# A nanobody against the twitching motility protein PilT

An aspartate on one helix of the bacterial twitching motility protein PilT was the most distinctive residue of this site, held in the starting model between an arginine and a lysine of a nanobody. All the structures and outcomes described here came from a structure prediction model, and none was tested at the bench.

Target sequence: MILADSSIWIDFFKDTNNEKVDALVEYLSRERVISADLVVTEVLQGFRKDSDFLTAVDIFNSIPCHSVLGKEIALKSAENFRSLRKKGITIRKTADMILPTYCIENNIPLLQNDRDFEMIASELDLILL

Starting nanobody: QVQLVETGGGLVQTGGSLRLSCKASGRSYFIIFMGWFRQAPGKERDFVAKIRNGDGITTYADSVKGRFTISRDNASNMVYLLMNNLKPEDTAVYYCAAKVITFSSSRRRVISDYWGQGTQVTVSS

The predicted pose of the binder on its target:
């Protein structure tokens, strides 16, 4: 099972073609994709047309959804943020540590295209796709 | 492309039962919903039941609630319609349908509805 970051889902819904969207499609066809609740909110809030929104809701409801926060992940996210900062790596937003921390704690590969995740993976046990 | 093949139709007396089966096959697709529609002679095609992939949420037409049960075998892409307490007004051609995302060789993502050929269900008095 893999998780995809919001930018990959946004590219998917926009019909943008790239290697990361191709990977998402391949994982979808094999039923190997889970969604993060945080990502679902971020992606869905961007739809302006009701029909596009409802279609996206149907797609997200057709795959497993994980609640990625909670007290344990919140504490671990703060610890990871502080650890990275001590090593000269500053992640700008609190929310940007939640998804990678969840992936680390659950050993779930993250499909992404973001320099922040690359920097996190250079110091922590984040598996990148 | 996705192909849907129905089986299990036939002739049954009022109060009887039938189970319809539908298999989805093909390459490079992801199923969002599978379901059943029916069409009586001279009438429009009517919704019967559907089941969402993943969470398995079911929806039924009011005319079949409590009598029909839709289910899915996730491993085989099979969907079933168990029809109990059949009535003459249930007589129709029953069509398997699926709402799917397909992935063409040009990498276009298309959300489309696919339909089977239909199977006849006849309920006699």
């Amino acid at each position: 099972m893999i998780l995809a970051d919001s930018s990959i889902w946004i590219d998917f819904f926009k019909d943008t073609n790239n290697e990361k969207v191709d990977a998402l499609v391949e994982y979808l066809s094999r039923e190997r994709v889970i969604s993060a609740d945080l990502v679902v909110t971020e992606v869905l809030q961007g739809f302006r047309k009701d029909s596009d929104f409802l279609t996206a809701v149907d797609i997200f409801n057709s795959i497993p959804c994980h609640s990625v926060l909670g007290k344990e992940i919140a504490l671990k996210s703060a610890e990871n943020f502080r650890s990275l900062r001590k090593k000269g790596i500053t992640i700008r937003k609190t929310a940007d540590m939640i998804l990678p921390t969840y992936c680390i704690e659950n050993n779930i590969p993250l499909l992404q295209n973001d320099r922040d995740f690359e920097m996190i993976a250079s110091e922590l046990d984040l598996i990148l796709l | 492309q996705v192909q849907l093949v129905e089986t299990g139709g036939g002739l049954v007396q009022t109060g009887g039962s039938l189970r319809l089966s539908c298999k989805a096959s093909g390459r490079s697709y992801f199923i969002i919903f599978m379901g059943w529609f029916r069409q009586a002679p001279g009438k429009e095609r009517d919704f019967v039941a559907k089941i969402r992939n993943g969470d398995g949420i079911t929806t039924y037409a009011d005319s079949v609630k409590g009598r029909f049960t839709i289910s899915r075998d996730n491993a085989s892409n099979m969907v079933y319609l168990l029809m109990n307490n059949l009535k003459p007004e249930d007589t129709a051609v029953y069509y398997c349908a699926a709402k799917v995302i397909t992935f063409s060789s040009s990498r276009r993502r298309v959300i489309s509805d696919y339909w089977g050929q239909g199977t006849q269900v006849t309920v006699s008095s």

Numbering runs sequentially along each chain, without an antibody scheme. The aspartate was target D58, and its partners were binder R52 in CDR2 and K99 in CDR3. From CDR1, F30 lay against target E31, S62 and I63, and I32 against D58 and I59. From CDR3, I101 met target I59 and F103 met V25. Binder R109 reached a target loop, where it formed a salt bridge with D15 and hydrogen bonds to N17 and the backbone of F12, D15 and T16.

A script chose the substitutions, applying each set to the running best.

## Trial 1: Y29F+N53D+D55W+R109Q

Y29F+N53D+D55W+R109Q was predicted to weaken binding sharply. The model could not place the variant with confidence. Binder Y29, N53 and D55 had only grazed the target, whereas R109 had been deeply engaged. Glutamine is shorter and cannot form the salt bridge to target D15, a plausible cost, though the four changes could not be separated.

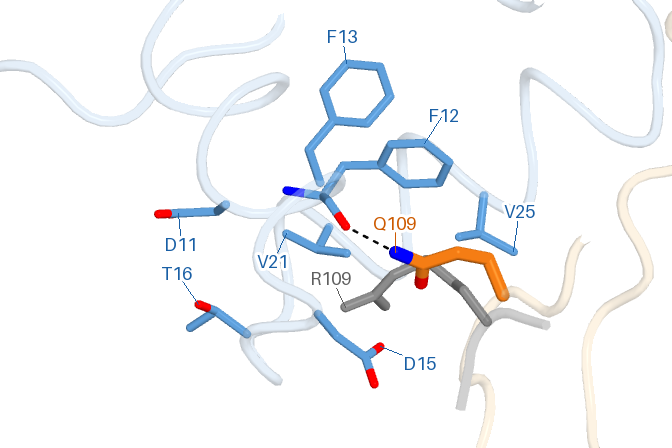
R109Q near target F12, D15 and T16, with the old side chain in gray, the new one in orange and target residues in blue. Dashes in these pictures mark polar contacts in a single prediction; a bond that most other predictions lack is treated as absent in the text.

## Trial 2: I32P+F33R+G54A+R109K

With I32P+F33R+G54A+R109K, the nanobody was far less likely to bind, by the model. Again no reliable pose emerged. Lysine kept the charge at binder 109 but lacked the broad guanidinium group that can donate hydrogen bonds in several directions. Proline may also have distorted CDR1 where I32 had rested on target D58 and I59.

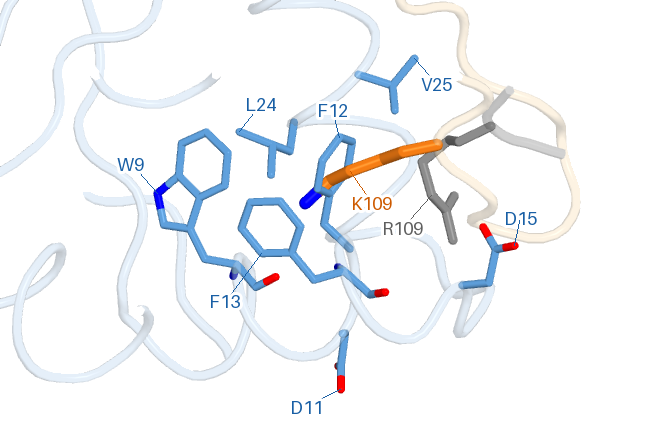
R109K laid onto the earlier design's pose, near target F12, F13 and D15.

## Trial 3: F30M

F30M was predicted to bind worse. The CDR1 phenylalanine had covered target E31, S62 and I63, while methionine packed only against L28. Binder N53 gained a hydrogen bond to the backbone of target S62, but this apparently did not make up for losing the flat ring.

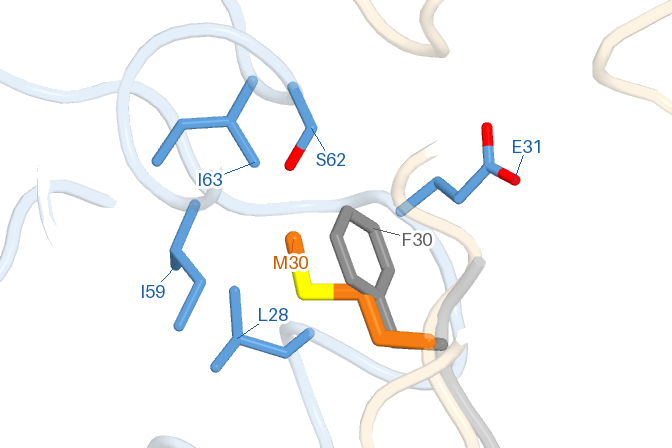
F30M among target L28, E31, S62 and I63.

## Trial 4: R107H

R107H left predicted binding essentially unchanged. This CDR3 arginine had only brushed target N17 and D22, and histidine settled against N17, probably trading one peripheral contact for another. The starting design remained the running best.

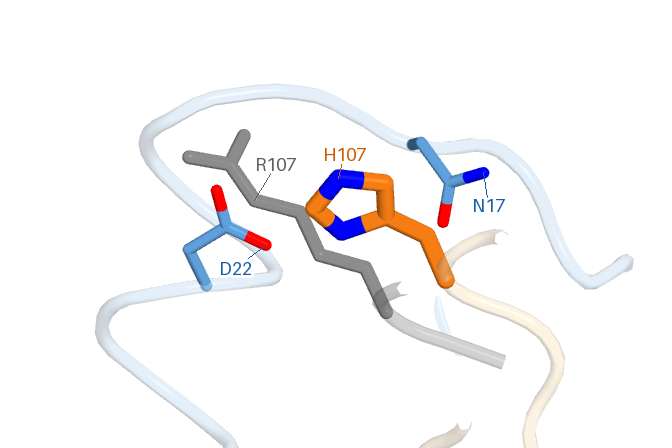
R107H beside target N17 and D22.

## Trial 5: Y29R+F33Q+D55Y+R107Y

The calculation strongly disfavored Y29R+F33Q+D55Y+R107Y. The pose shifted, with the new binder Y55 lying on target F53, L54 and V57, while Q33 and Y107 found no steady partner. Binder R109 lost its packing on target D15 and its hydrogen bond to the F12 backbone. The new hydrophobic contacts seemed to come at the expense of established ones.

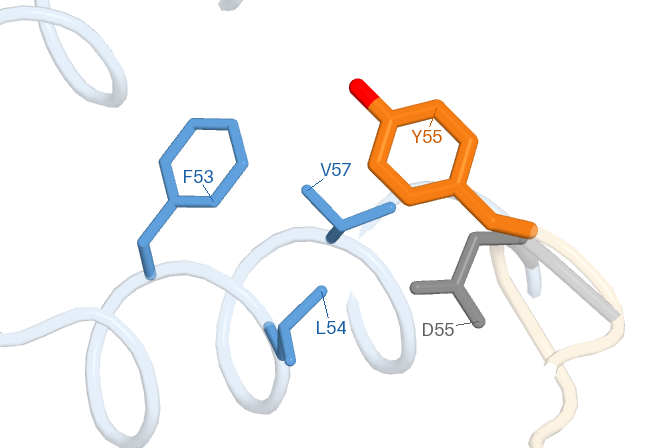
D55Y near target F53, L54 and V57, with the old binder laid onto the new pose.

## Trial 6: T102D

T102D was predicted to strengthen binding and became the running best. Neither threonine nor aspartate at this CDR3 position touched the target consistently, although neighboring I101 gained packing on target F12. The contacts did not fully explain the gain, which may have reflected a change in loop shape.

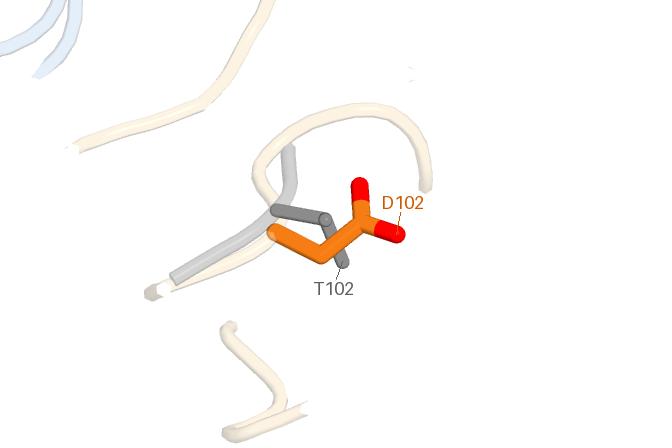
T102D, with no target residue close enough to be drawn.

## Trial 7: Y29R+F30T+S106G+R107S

Y29R+F30T+S106G+R107S was predicted to bind much more weakly. Its placement on the target was uncertain. Threonine was probably too small to replace binder F30 across target L28, E31, S62 and I63. Glycine may also have loosened CDR3 where the S106 backbone had bonded to target N17.

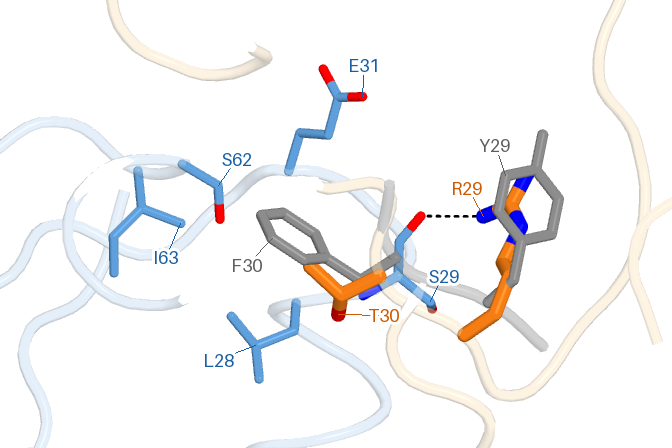
F30T and Y29R near target L28, S29, E31, S62 and I63.

## Trial 8: N53S

On its own, N53S was predicted to weaken binding greatly. The CDR2 asparagine had packed on target S62, and serine only skimmed N61 and S62. The losses spread further: binder R52 gave up its salt bridge to target D58, F33 left D58, and I32 left I59. Asparagine therefore seemed to help position both CDR1 and CDR2 against this helix.

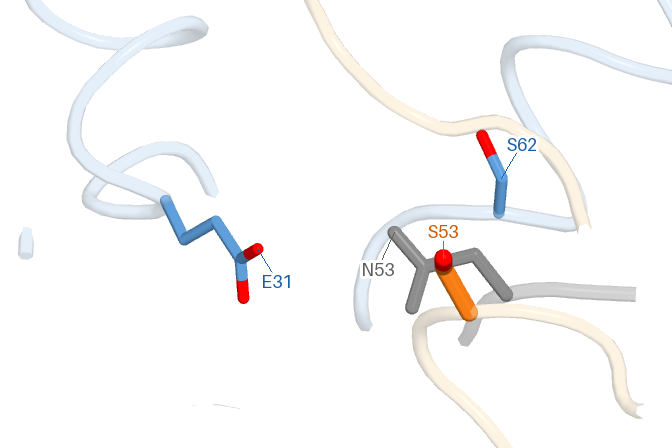
N53S near target E31 and S62.

## Trial 9: R52Y

R52Y was favored by the calculation and was carried forward with T102D. Tyrosine replaced the salt bridge to target D58 with a hydrogen bond and packed along D58, N61 and S62. Binder D55 gained packing on target P64 and a hydrogen bond to the C65 backbone, and I32 reached S62. Some contacts went, including a salt bridge from binder R72 to target E31. With K99 still supplying a countercharge for D58, a ring that could both bond and pack probably suited this spot better than arginine.

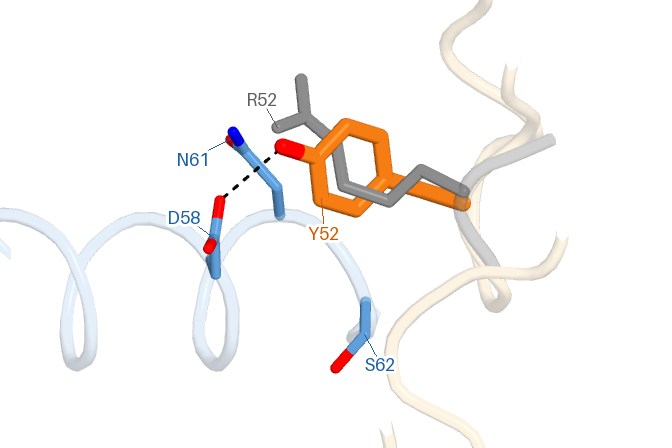
R52Y against target D58, N61 and S62.

## Trial 10: F30M

Tried on the new running best, F30M again made the nanobody less likely to bind, by the model. Methionine kept target L28 but gave up E31 and S62. Binder I32 also lost target I59, and Y52 lost S62, suggesting that the F30 ring helped seat its neighbors.

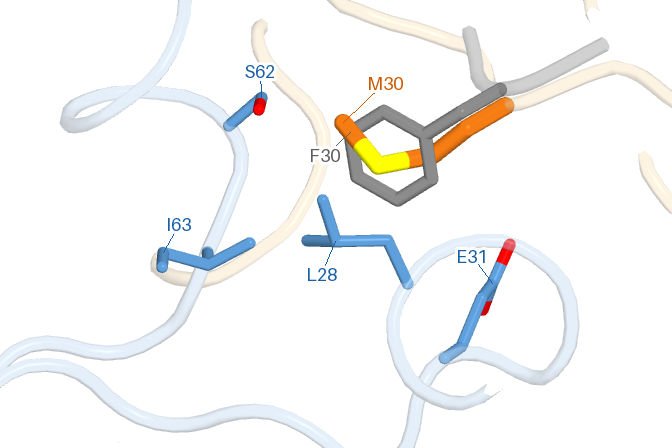
F30M near target L28, E31, S62 and I63.

## Trial 11: I32L+K99R+F103V+R108S

I32L+K99R+F103V+R108S was predicted to bind more tightly, and all four substitutions joined the running best. Binder L32 kept target I59 and S62, while F33 took up packing on D58. R99 preserved the salt bridge to D58. The smaller V103 retained target V25 and S29 but released L28, and S108 dropped a marginal contact with D15. Binder S106 and R107 gained packing on target D22 and N17, respectively. CDR3 may have settled closer, but no single substitution could be credited.

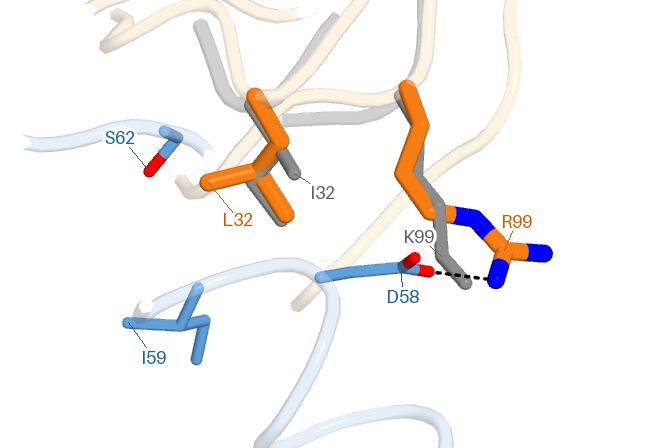
I32L and K99R near target D58, I59 and S62.

## Trial 12: K50P

The calculation disfavored K50P. Binder K50 had lain just within reach of target D58, and proline made no lasting contact. So small a change in contacts explained little; proline may have strained the strand leading into CDR2, or the nearby positive charge may have mattered.

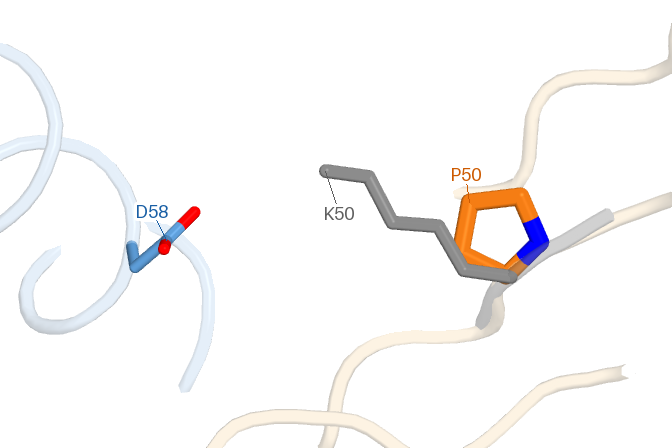
K50P near target D58.

## Trial 13: L32Y+N53S+I57R+S106H

Predicted binding was far worse with L32Y+N53S+I57R+S106H. The model found no convincing arrangement for the complex. N53S had already been costly alone. In addition, bulkier side chains replaced binder L32 against target I59 and S62, I57 against N61, and S106 against D22 and V25, so crowding may have contributed.

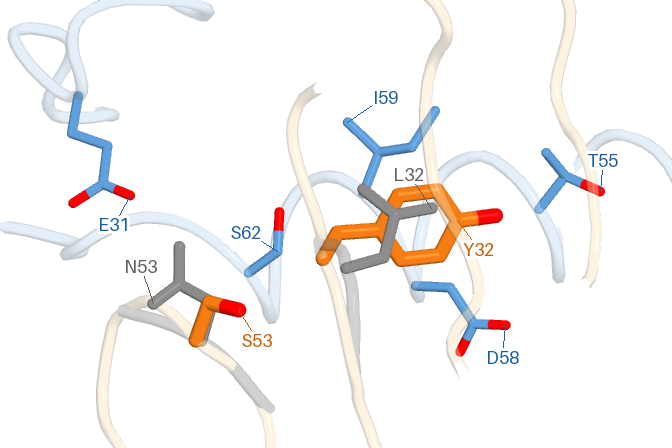
L32Y and N53S near target E31, D58, I59 and S62.

## Trial 14: L32I

Reverting with L32I made no appreciable difference to predicted binding, and leucine stayed in the running best. Isoleucine packed on target D58 and S62 instead of I59 and S62. Binder F33 lost D58, while R109 gained target V21. Either aliphatic side chain seemed adequate, so the gain in trial 11 probably came from the other substitutions.

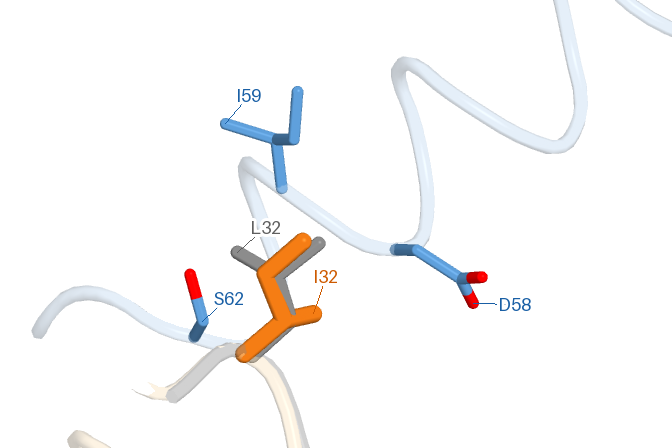
L32I against target D58, I59 and S62.

## Trial 15: N53Y+D55N+S106T+R109L

N53Y+D55N+S106T+R109L was predicted to weaken binding severely. Binder L109 kept only packing on target F12, losing the salt bridge and hydrogen bonds to the loop. T106 no longer held target D22 or V25, and Y53 scarcely reached S62. Binder N55 formed hydrogen bonds to target N61 in place of the contacts with P64 and C65. The lost polar network was a likely cause, though it was not isolated.

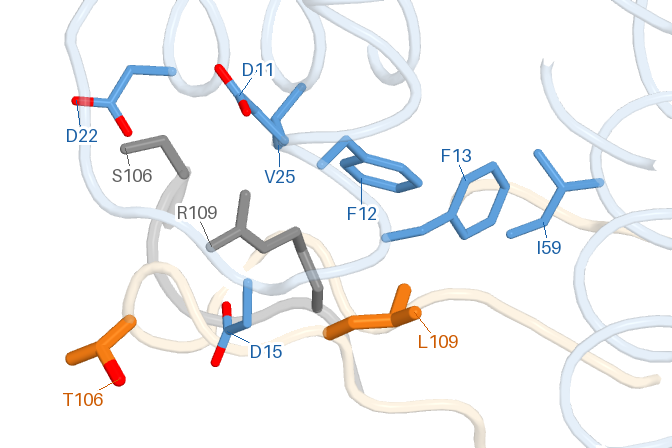
R109L and S106T near target F12, D15, D22 and V25.

## The final design and what PilT wants

The best design overall came from trial 11 and carried I32L+R52Y+K99R+T102D+F103V+R108S. It was predicted to bind far better than the start, and its interface was modelled with confidence.

Final nanobody: QVQLVETGGGLVQTGGSLRLSCKASGRSYFILFMGWFRQAPGKERDFVAKIYNGDGITTYADSVKGRFTISRDNASNMVYLLMNNLKPEDTAVYYCAARVIDVSSSRSRVISDYWGQGTQVTVSS

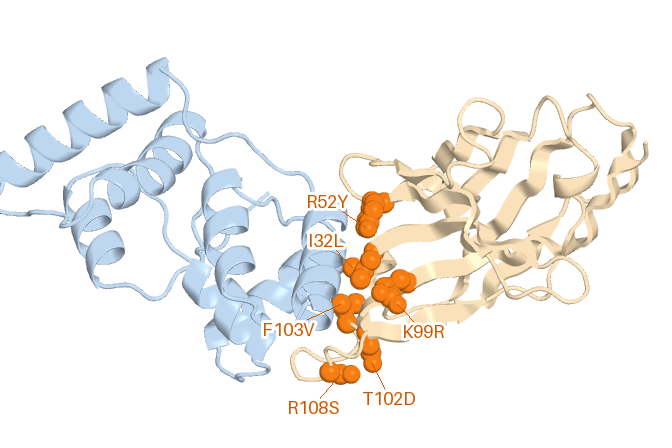
The final complex, with the target in pale blue, the binder in pale orange and side chains that differ from the start as orange spheres.

Around target D58, the predictions favored a positive side chain at binder 99 and a tyrosine at 52 that could both hydrogen bond and pack. They favored phenylalanine at binder 30 over target L28, E31, S62 and I63, leucine or isoleucine at 32, and asparagine at 53 against S62. Binder D55 extended this surface to target P64 and C65.

In CDR3, the favored design placed V103 on target V25 and S29, S106 on D22, and R109 in the loop around D15. Aspartate at binder 102 helped without steady contact. Every variant lacking R109 fared far worse in the model, although each carried other substitutions too.

The clearest things to avoid, by these predictions, were methionine at binder 30, serine at 53 and proline at 50.